# Side-chain changes in an antibody Fv modelled against a CDI immunity protein

Target sequence, from a CDI immunity protein domain-containing protein of *Paracoccus alcaliphilus*: MNHQRISLPDHLHPVETYFNWISSDDLLRALENFSSGRGFNIEDNTCSFPSDIAEDEGISEDTVDYIEFWSYSGNEEVRVGFDSFEDIIMQISHIEIEKTPENAKLIGDLVKKITSHLKRNA

Starting Fv, heavy and light variable domains: VH: EVKLVESGGGLVQPGGSLRLSCATSGFIISRSIMAWVRQPPGKALEWLAFIIDLGGTETTDYSASVKGRFTISRDNSQSILYLQMNTLRAEDSATYYCARNRKGSLSEFYWGQGTLVTVSA VL: QVLMTQTPLSLPVSLGDQASISCRSSQSLSYGYSKNNLEWYLQKPGQSPKLLIYKASNLASGVPDRFSGSGSGTDFTLKISRVEAEDLGVYYCFQALNGPMTFGGGTKLEIK

The two are predicted to dock like this:
Amino acid sequence: MNHQRISLPDHLHPVETYFNWISSDDLLRALENFSSGRGFNIEDNTCSFPSDIAEDEGISEDTVDYIEFWSYSGNEEVRVGFDSFEDIIMQISHIEIEKTPENAKLIGDLVKKITSHLKRNA
Amino acid sequence: EVKLVESGGGLVQPGGSLRLSCATSGFIISRSIMAWVRQPPGKALEWLAFIIDLGGTETTDYSASVKGRFTISRDNSQSILYLQMNTLRAEDSATYYCARNRKGSLSEFYWGQGTLVTVSA
Amino acid sequence: QVLMTQTPLSLPVSLGDQASISCRSSQSLSYGYSKNNLEWYLQKPGQSPKLLIYKASNLASGVPDRFSGSGSGTDFTLKISRVEAEDLGVYYCFQALNGPMTFGGGTKLEIK
């Protein structure tokens, strides 16, 4: 189901698909992982944080300054810098809070943790 | 460093079976797209099969030339990729390579040195 | 199944020549937002294949800029502006848009 959370330029299509098609329950799980510096994968779409990329490529985490979105069925990848990722998360969080106001405090706390984690590793 | 080492090749009669192993290190096999590719002597490369975990579901696919006869699998705890080859034919004679497929621009297609399979009557 | 046809099968050159290799697919290698899902590989004698170009025109890390790729849809071209000895070997195009994945038949770049 398309949850219509965000509209992005064509070159960010895997990011738009990820956040528009992820369920509200899985979005909370994704935000929890993001707050701990880990990605979250849904079906054939992946979101990989610097720690995931470092493990997969056998490189140091501090050499990775982006978050990667990849679609297997689309054979399409995009790298998102930390500032752009934070902006996207802020937009997603505002829309999700409107849809699920009972989760507003939880989402707000998770977004603060995500921002803090990315800043500490930037 | 990424390493892939194939083993289990040899001489086998038509109709026989063989199991190839690929020992891997330097990356997380369960998070990788793993594949088998072969090259008959003096011939082009032929992709055979791949295995990937998509959202907790293990997905496999096969080329038409081996579907129904070959099975790709892996042991994630031991970091080993397998190819079970049944009902072997003379045209299956080739060097068999284990590979880690690309996932994005940072992920390279890494190959082993290969293991030779000869199917002859 | 997507059929990949390479021409020529053998390309004799002198060092310093420009070389051009063609790859044609039986189906478009573009789907939705994913465009030009064509890769080029070089297999040097006694070595495993190495990626040169992905998404038809993007140079892989560490590949010299004398290599270039172009094309879209079903027709793709790899060019080498000045052939060097290290460029000799067999070139393959490859598609992975959907399984089964397929390689072209190869083009052997060799000295005249």

The site on the target was strongly acidic. Its strands contributed Thr46, Ser48, Glu68, Trp70, Asn75, Glu76, Glu77 and Arg79; its helices His13, Asp52, Ile53, Asp56, Glu57, Tyr72 and Gly74; and its loops Asp10, Glu43 and Asp44. Numbering is sequential along each chain and follows no antibody scheme. Binder residues are marked heavy or light, and all others belong to the target.

All structures and effects on binding were computed, and none has been tested by experiment. Each design was compared with its parent, the best design up to that point.

## Heavy L54F/S107D with light S34N

Heavy L54F/S107D with light S34N gave what was predicted to be a worse binder. In the parent, heavy Leu54 of CDR-H2 lay against Asp44 and Tyr72, heavy Ser107 of CDR-H3 grazed Glu57, and light Ser34 of CDR-L1 hydrogen-bonded to the backbone of Gly74 and Asn75. The new design could not be placed reliably on the target. Added bulk or a carboxylate near Glu57 may have been responsible, but the effects were not separable.

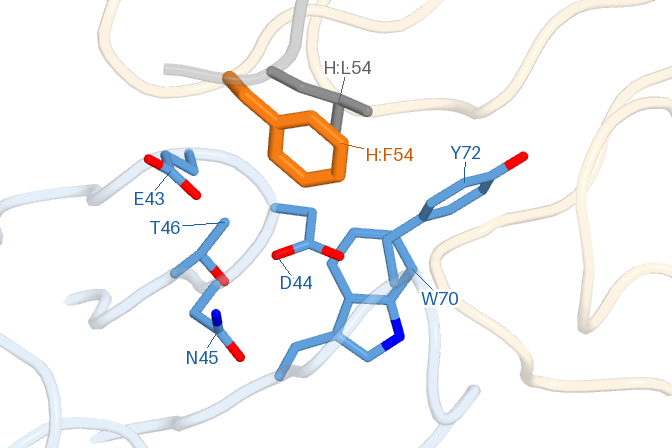
Heavy L54F, with the old side chain gray, the new one orange and target residues, including Asp44, Trp70 and Tyr72, blue. In every panel, a dashed line is a polar contact in that particular model; the description keeps to bonds found in a majority of the models.

## Heavy D53N

With heavy D53N, recognition of the target was expected to deteriorate. Heavy Asp53 in CDR-H2 had no lasting contact with the target, and its neutral amide counterpart yielded no dependable model of the complex. The contacts did not explain the loss.

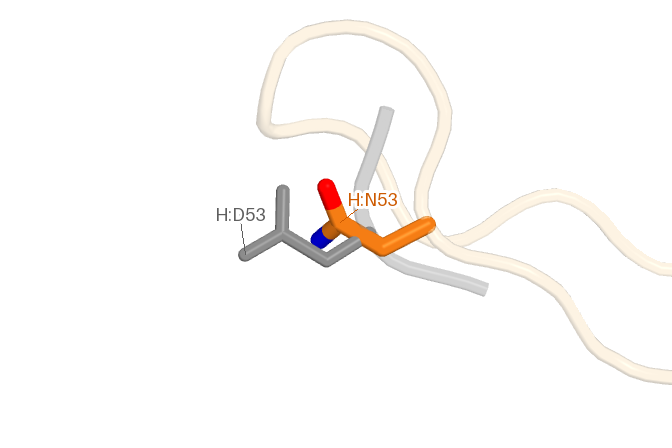
Heavy D53N, with no target residue near enough to be drawn.

## Light Y33T

What light Y33T produced was weaker predicted binding. The ring of light Tyr33 in CDR-L1 had rested on Asp10 and His13, whereas the threonine design had no well-defined binding position. A short, branched side chain probably could not cover the same surface.

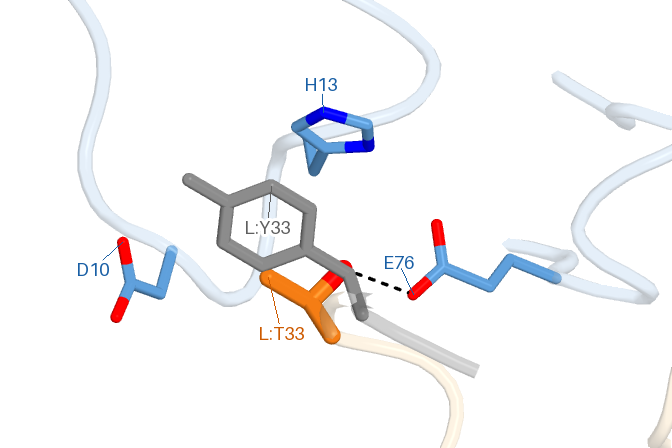
Light Y33T beside target Asp10, His13 and Glu76.

## Heavy S105E/L106V with light N37L

Modelled binding after heavy S105E/L106V with light N37L was worse than that of the parent. In CDR-H3, heavy Ser105 had hydrogen-bonded to Glu77 through both backbone and side chain, and heavy Leu106 had leaned on Tyr66 and Arg79. Light Asn37 in CDR-L1 had hydrogen-bonded to Asn75. No trustworthy complex emerged. An acid facing Glu77, a shorter hydrophobic group and a lost amide were all plausible causes.

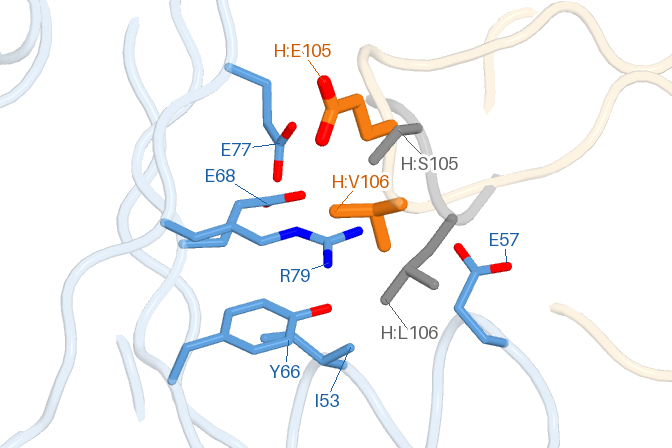
Heavy S105E/L106V among target residues including Tyr66, Glu77 and Arg79.

## Heavy L54V

Once the binder acquired heavy L54V, the complex was predicted to be less stable. Its geometry was too uncertain to read, but valine, a carbon shorter and branched nearer the backbone, may have fitted Asp44 and Tyr72 less well than leucine. The starting Fv remained the parent.

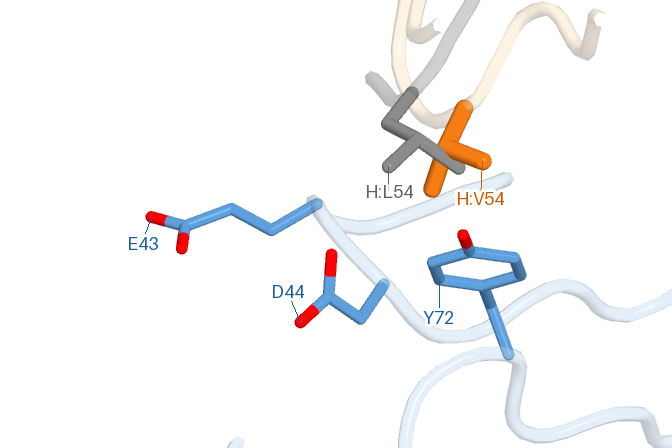
Heavy L54V beside target Glu43, Asp44 and Tyr72.

## Light A96V

Light A96V gave a better predicted binder and was carried forward. Light Ala96 in CDR-L3 had made no persistent contact, while valine just reached Asn75. Elsewhere, heavy Ser105 gained a hydrogen bond to Glu68 and heavy Leu106 met Glu57, although heavy Arg31 lost its packing against Asp56 and approached the like-charged Arg38. With so slight a direct contact, the benefit may have come from an adjustment of the neighbouring loops.

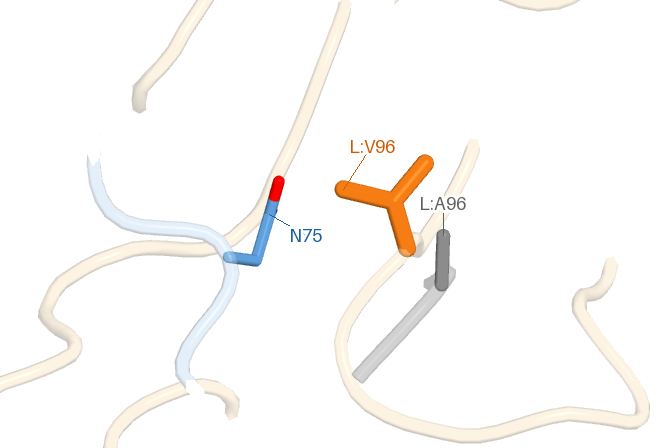
Light A96V beside target Asn75.

## Heavy D53N/K103I/E108L

With heavy D53N/K103I/E108L, recognition was expected to improve, and all three changes passed into the parent. Heavy Lys103 in CDR-H3 had lain against Trp70. Isoleucine instead nestled among Ser48, Asp52, Ile53 and Asp56, and its backbone hydrogen-bonded to Asp56. Heavy positions 53 and 108 made no stable contact before or after.

The interface also shifted. Heavy Arg100 gained a salt bridge to Asp56, the backbone of heavy Gly104 hydrogen-bonded to Trp70, and heavy Arg102 drew near Arg79. Heavy Arg31 lost its bridge to Asp56, while heavy Ile33 and heavy Phe50 left Trp70 and Tyr72, respectively. Hydrophobic packing by the isoleucine was a plausible contributor, but no change could be credited alone, and heavy D53N had earlier been unfavourable by itself.

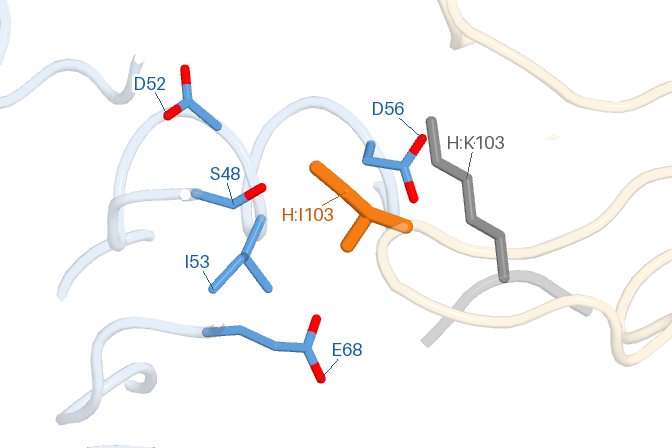
Heavy K103I, with the old binder laid onto the new pose, near target Ser48, Asp52, Ile53 and Asp56.

## Light N98Q

Light N98Q produced essentially unaltered predicted binding and was not retained. Light Asn98 in CDR-L3 had only brushed Tyr72 and Ser73, and glutamine kept no regular contact, suggesting that this marginal interaction contributed little.

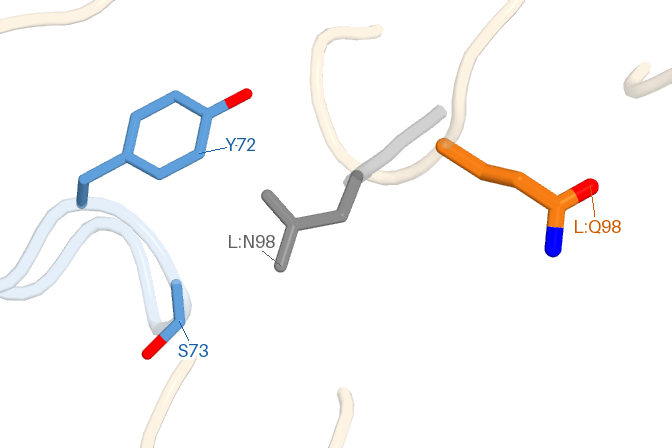
Light N98Q beside target Tyr72 and Ser73.

## Heavy I28T/I103F with light N98Q

Computed binding after heavy I28T/I103F with light N98Q fell below that of the parent. Heavy position 28 in CDR-H1 grazed Glu55 with either residue, heavy Phe103 kept the partners and backbone hydrogen bond of the isoleucine, and light Gln98 again lost touch with the target. The contacts thus offered no clear explanation. Since light N98Q had been neutral alone, the heavy changes were the likelier cause, perhaps through a poorer fit of the rigid ring.

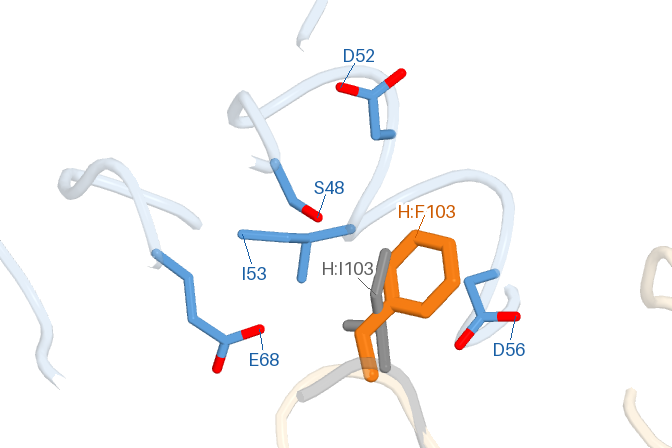
Heavy I103F among target Ser48, Asp52, Ile53, Asp56 and Glu68.

## Heavy L106D

When the binder acquired heavy L106D, the complex was predicted to be far less stable. In this parent, heavy Leu106 sat against Trp70, Tyr72 and Asn75; with aspartate, no credible binding arrangement was found. A carboxylate is costly to remove from water, and these aromatic rings probably offered little compensation.

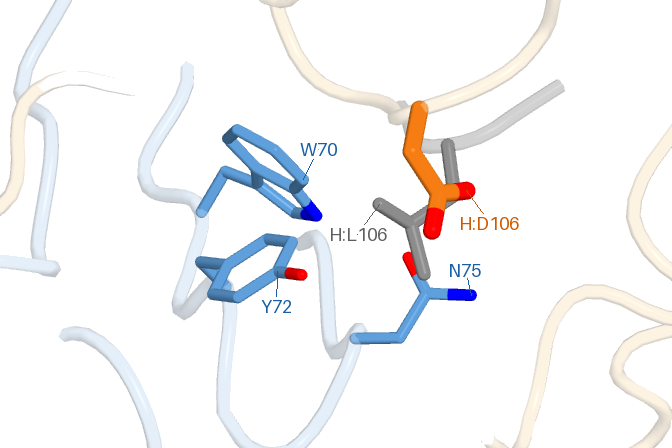
Heavy L106D beside target Trp70, Tyr72 and Asn75.

## Heavy R102E

Heavy R102E yielded a worse binder in the prediction. Heavy Arg102 in CDR-H3 had been close to the positive Arg79, whereas glutamate skimmed the negative Glu57. Heavy Arg100 lost its salt bridge to Asp56, and heavy Ile103 withdrew from Ser48 and Asp52. New contacts of heavy Phe27 and heavy Arg31 with Asp56, and of heavy Ile33 with Trp70, apparently did not compensate. Reversing the charge may have traded one repulsion for another while unsettling the loop.

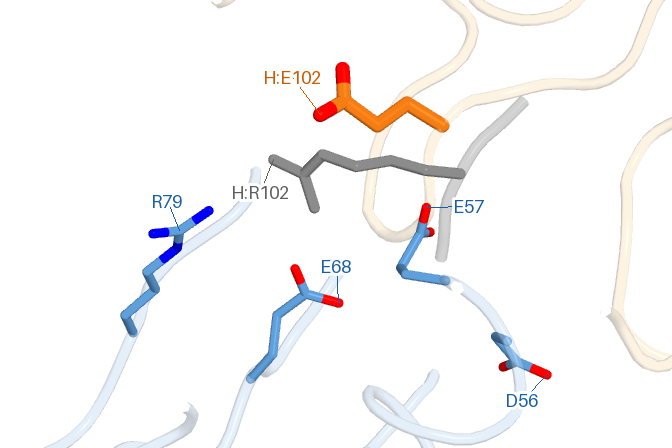
Heavy R102E among target Asp56, Glu57, Glu68 and Arg79.

## Light S34Y

With light S34Y, recognition was expected to deteriorate sharply. Light Ser34 had fitted against Gly74 and hydrogen-bonded to its backbone, and the tyrosine design could not be positioned with confidence. So close an approach to the target's main chain probably left no room for a ring.

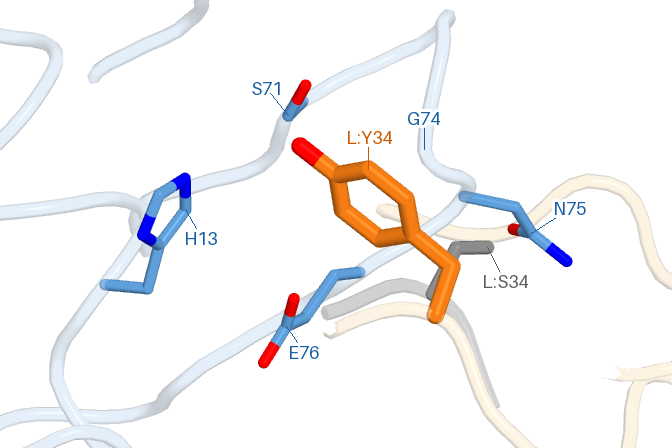
Light S34Y near target His13, Ser71, Gly74, Asn75 and Glu76.

## Heavy I28K/R31H/R100Y

What heavy I28K/R31H/R100Y produced was weaker modelled binding. Heavy Lys28 merely grazed Glu55, as isoleucine had, and heavy His31 lost the arginine's salt bridge to that residue. Heavy Arg100 had held Asp56 by a salt bridge and a hydrogen bond to its backbone, whereas tyrosine offered only hydrogen bonding. Heavy Ile33 also moved from Tyr72 to Trp70, and heavy Ile103 left Ser48. Lost charge pairing with the acidic surface was a likely cause, although neither arginine was changed alone.

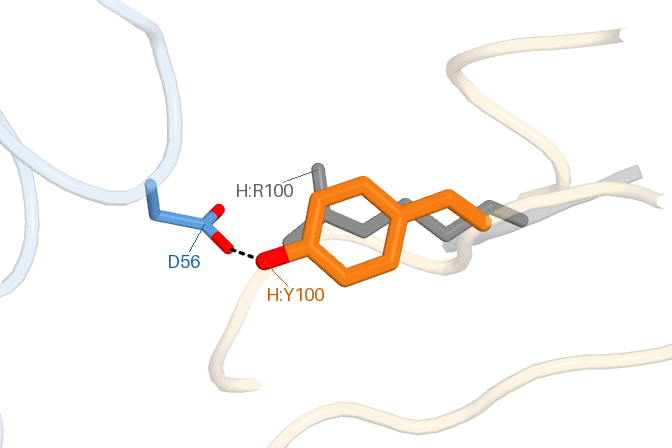
Heavy R100Y beside target Asp56.

## Heavy G104D

Predicted binding after heavy G104D was far better than that of the parent, and the change was kept. Glycine had offered only a backbone hydrogen bond to Trp70. Aspartate hydrogen-bonded to Thr46 and Ser48 and packed against Glu68 and Trp70. Hydroxyl groups are good donors to a carboxylate, and these bonds presumably outweighed the like charge of nearby Glu68. Heavy Tyr110 gained a hydrogen bond to the Asp56 backbone as heavy Arg100 lost its own, light Lys55 in CDR-L2 met Glu77, and heavy Ile103 gave up Ser48.

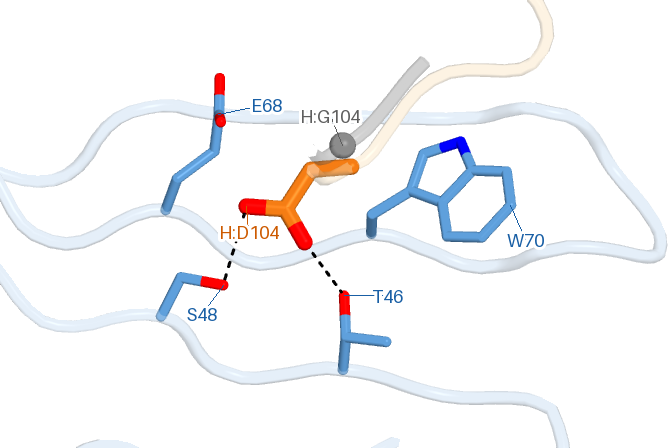
Heavy G104D among target Thr46, Ser48, Glu68 and Trp70.

## Light Y33A

Once the binder acquired light Y33A, the complex was computed to be less stable, and the parent was retained. Alanine lost the ring's packing against Asp10 and His13 and only just reached Glu76, while light Lys55 parted from Glu77. As with threonine, the result suggested that this position needed a large side chain.

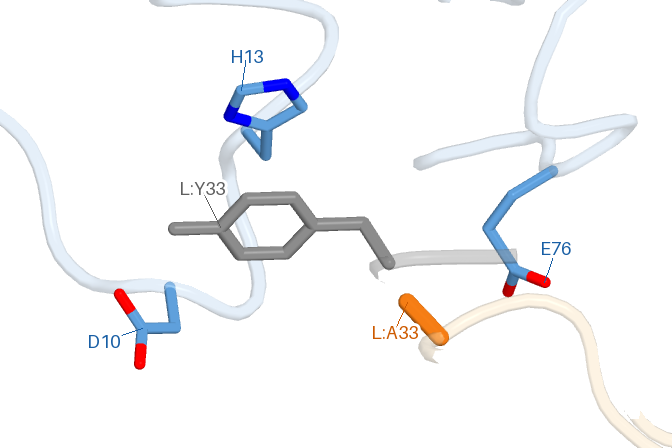
Light Y33A beside target Asp10, His13 and Glu76.

## Heavy D53N/K103I/G104D/E108L with light A96V

The best design overall combined these five changes: VH: EVKLVESGGGLVQPGGSLRLSCATSGFIISRSIMAWVRQPPGKALEWLAFIINLGGTETTDYSASVKGRFTISRDNSQSILYLQMNTLRAEDSATYYCARNRIDSLSLFYWGQGTLVTVSA VL: QVLMTQTPLSLPVSLGDQASISCRSSQSLSYGYSKNNLEWYLQKPGQSPKLLIYKASNLASGVPDRFSGSGSGTDFTLKISRVEAEDLGVYYCFQVLNGPMTFGGGTKLEIK

It was predicted to bind far better than the starting Fv, although its interface was modelled with only moderate confidence.

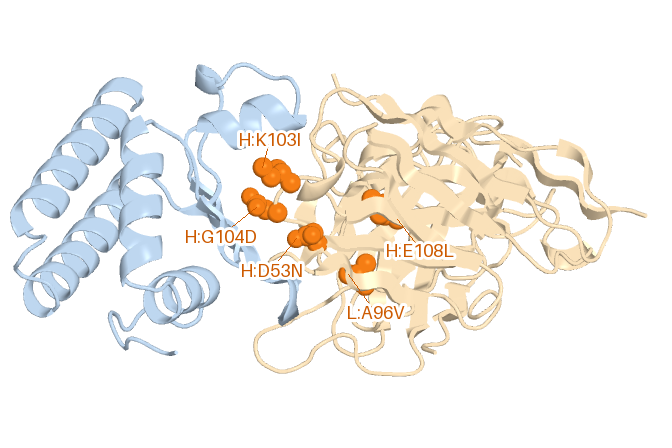
The whole final complex, with the target pale blue, the binder pale orange and side chains that differ from the start as orange spheres.

The predictions favoured an interface centred on CDR-H3. The clearest gain was aspartate at heavy 104, facing the hydroxyls of Thr46 and Ser48. Around it, they favoured a hydrophobic leucine at heavy 106 against Trp70 and Tyr72, and arginine at heavy 102, which finally formed a salt bridge to Glu57 despite remaining near Arg79. Isoleucine at heavy 103 against Asp52, Ile53 and Asp56, and arginine at heavy 100 paired with Asp56, were supported only by combined changes. On the flanks, the models preferred leucine at heavy 54, tyrosine at light 33, a small hydrogen-bonding serine at light 34 and valine at light 96, while light Asn37 and light Lys55 supplied hydrogen bonds to Asn75.

The predictions disfavoured shortening light Tyr33 or heavy Leu54, crowding Gly74, and placing an acid at heavy 102 or 106. Overall charge was therefore a poor guide: on this acidic surface, a carboxylate was favoured where hydrogen-bond donors received it, and disfavoured where it replaced hydrophobic packing or approached an acid without such partners.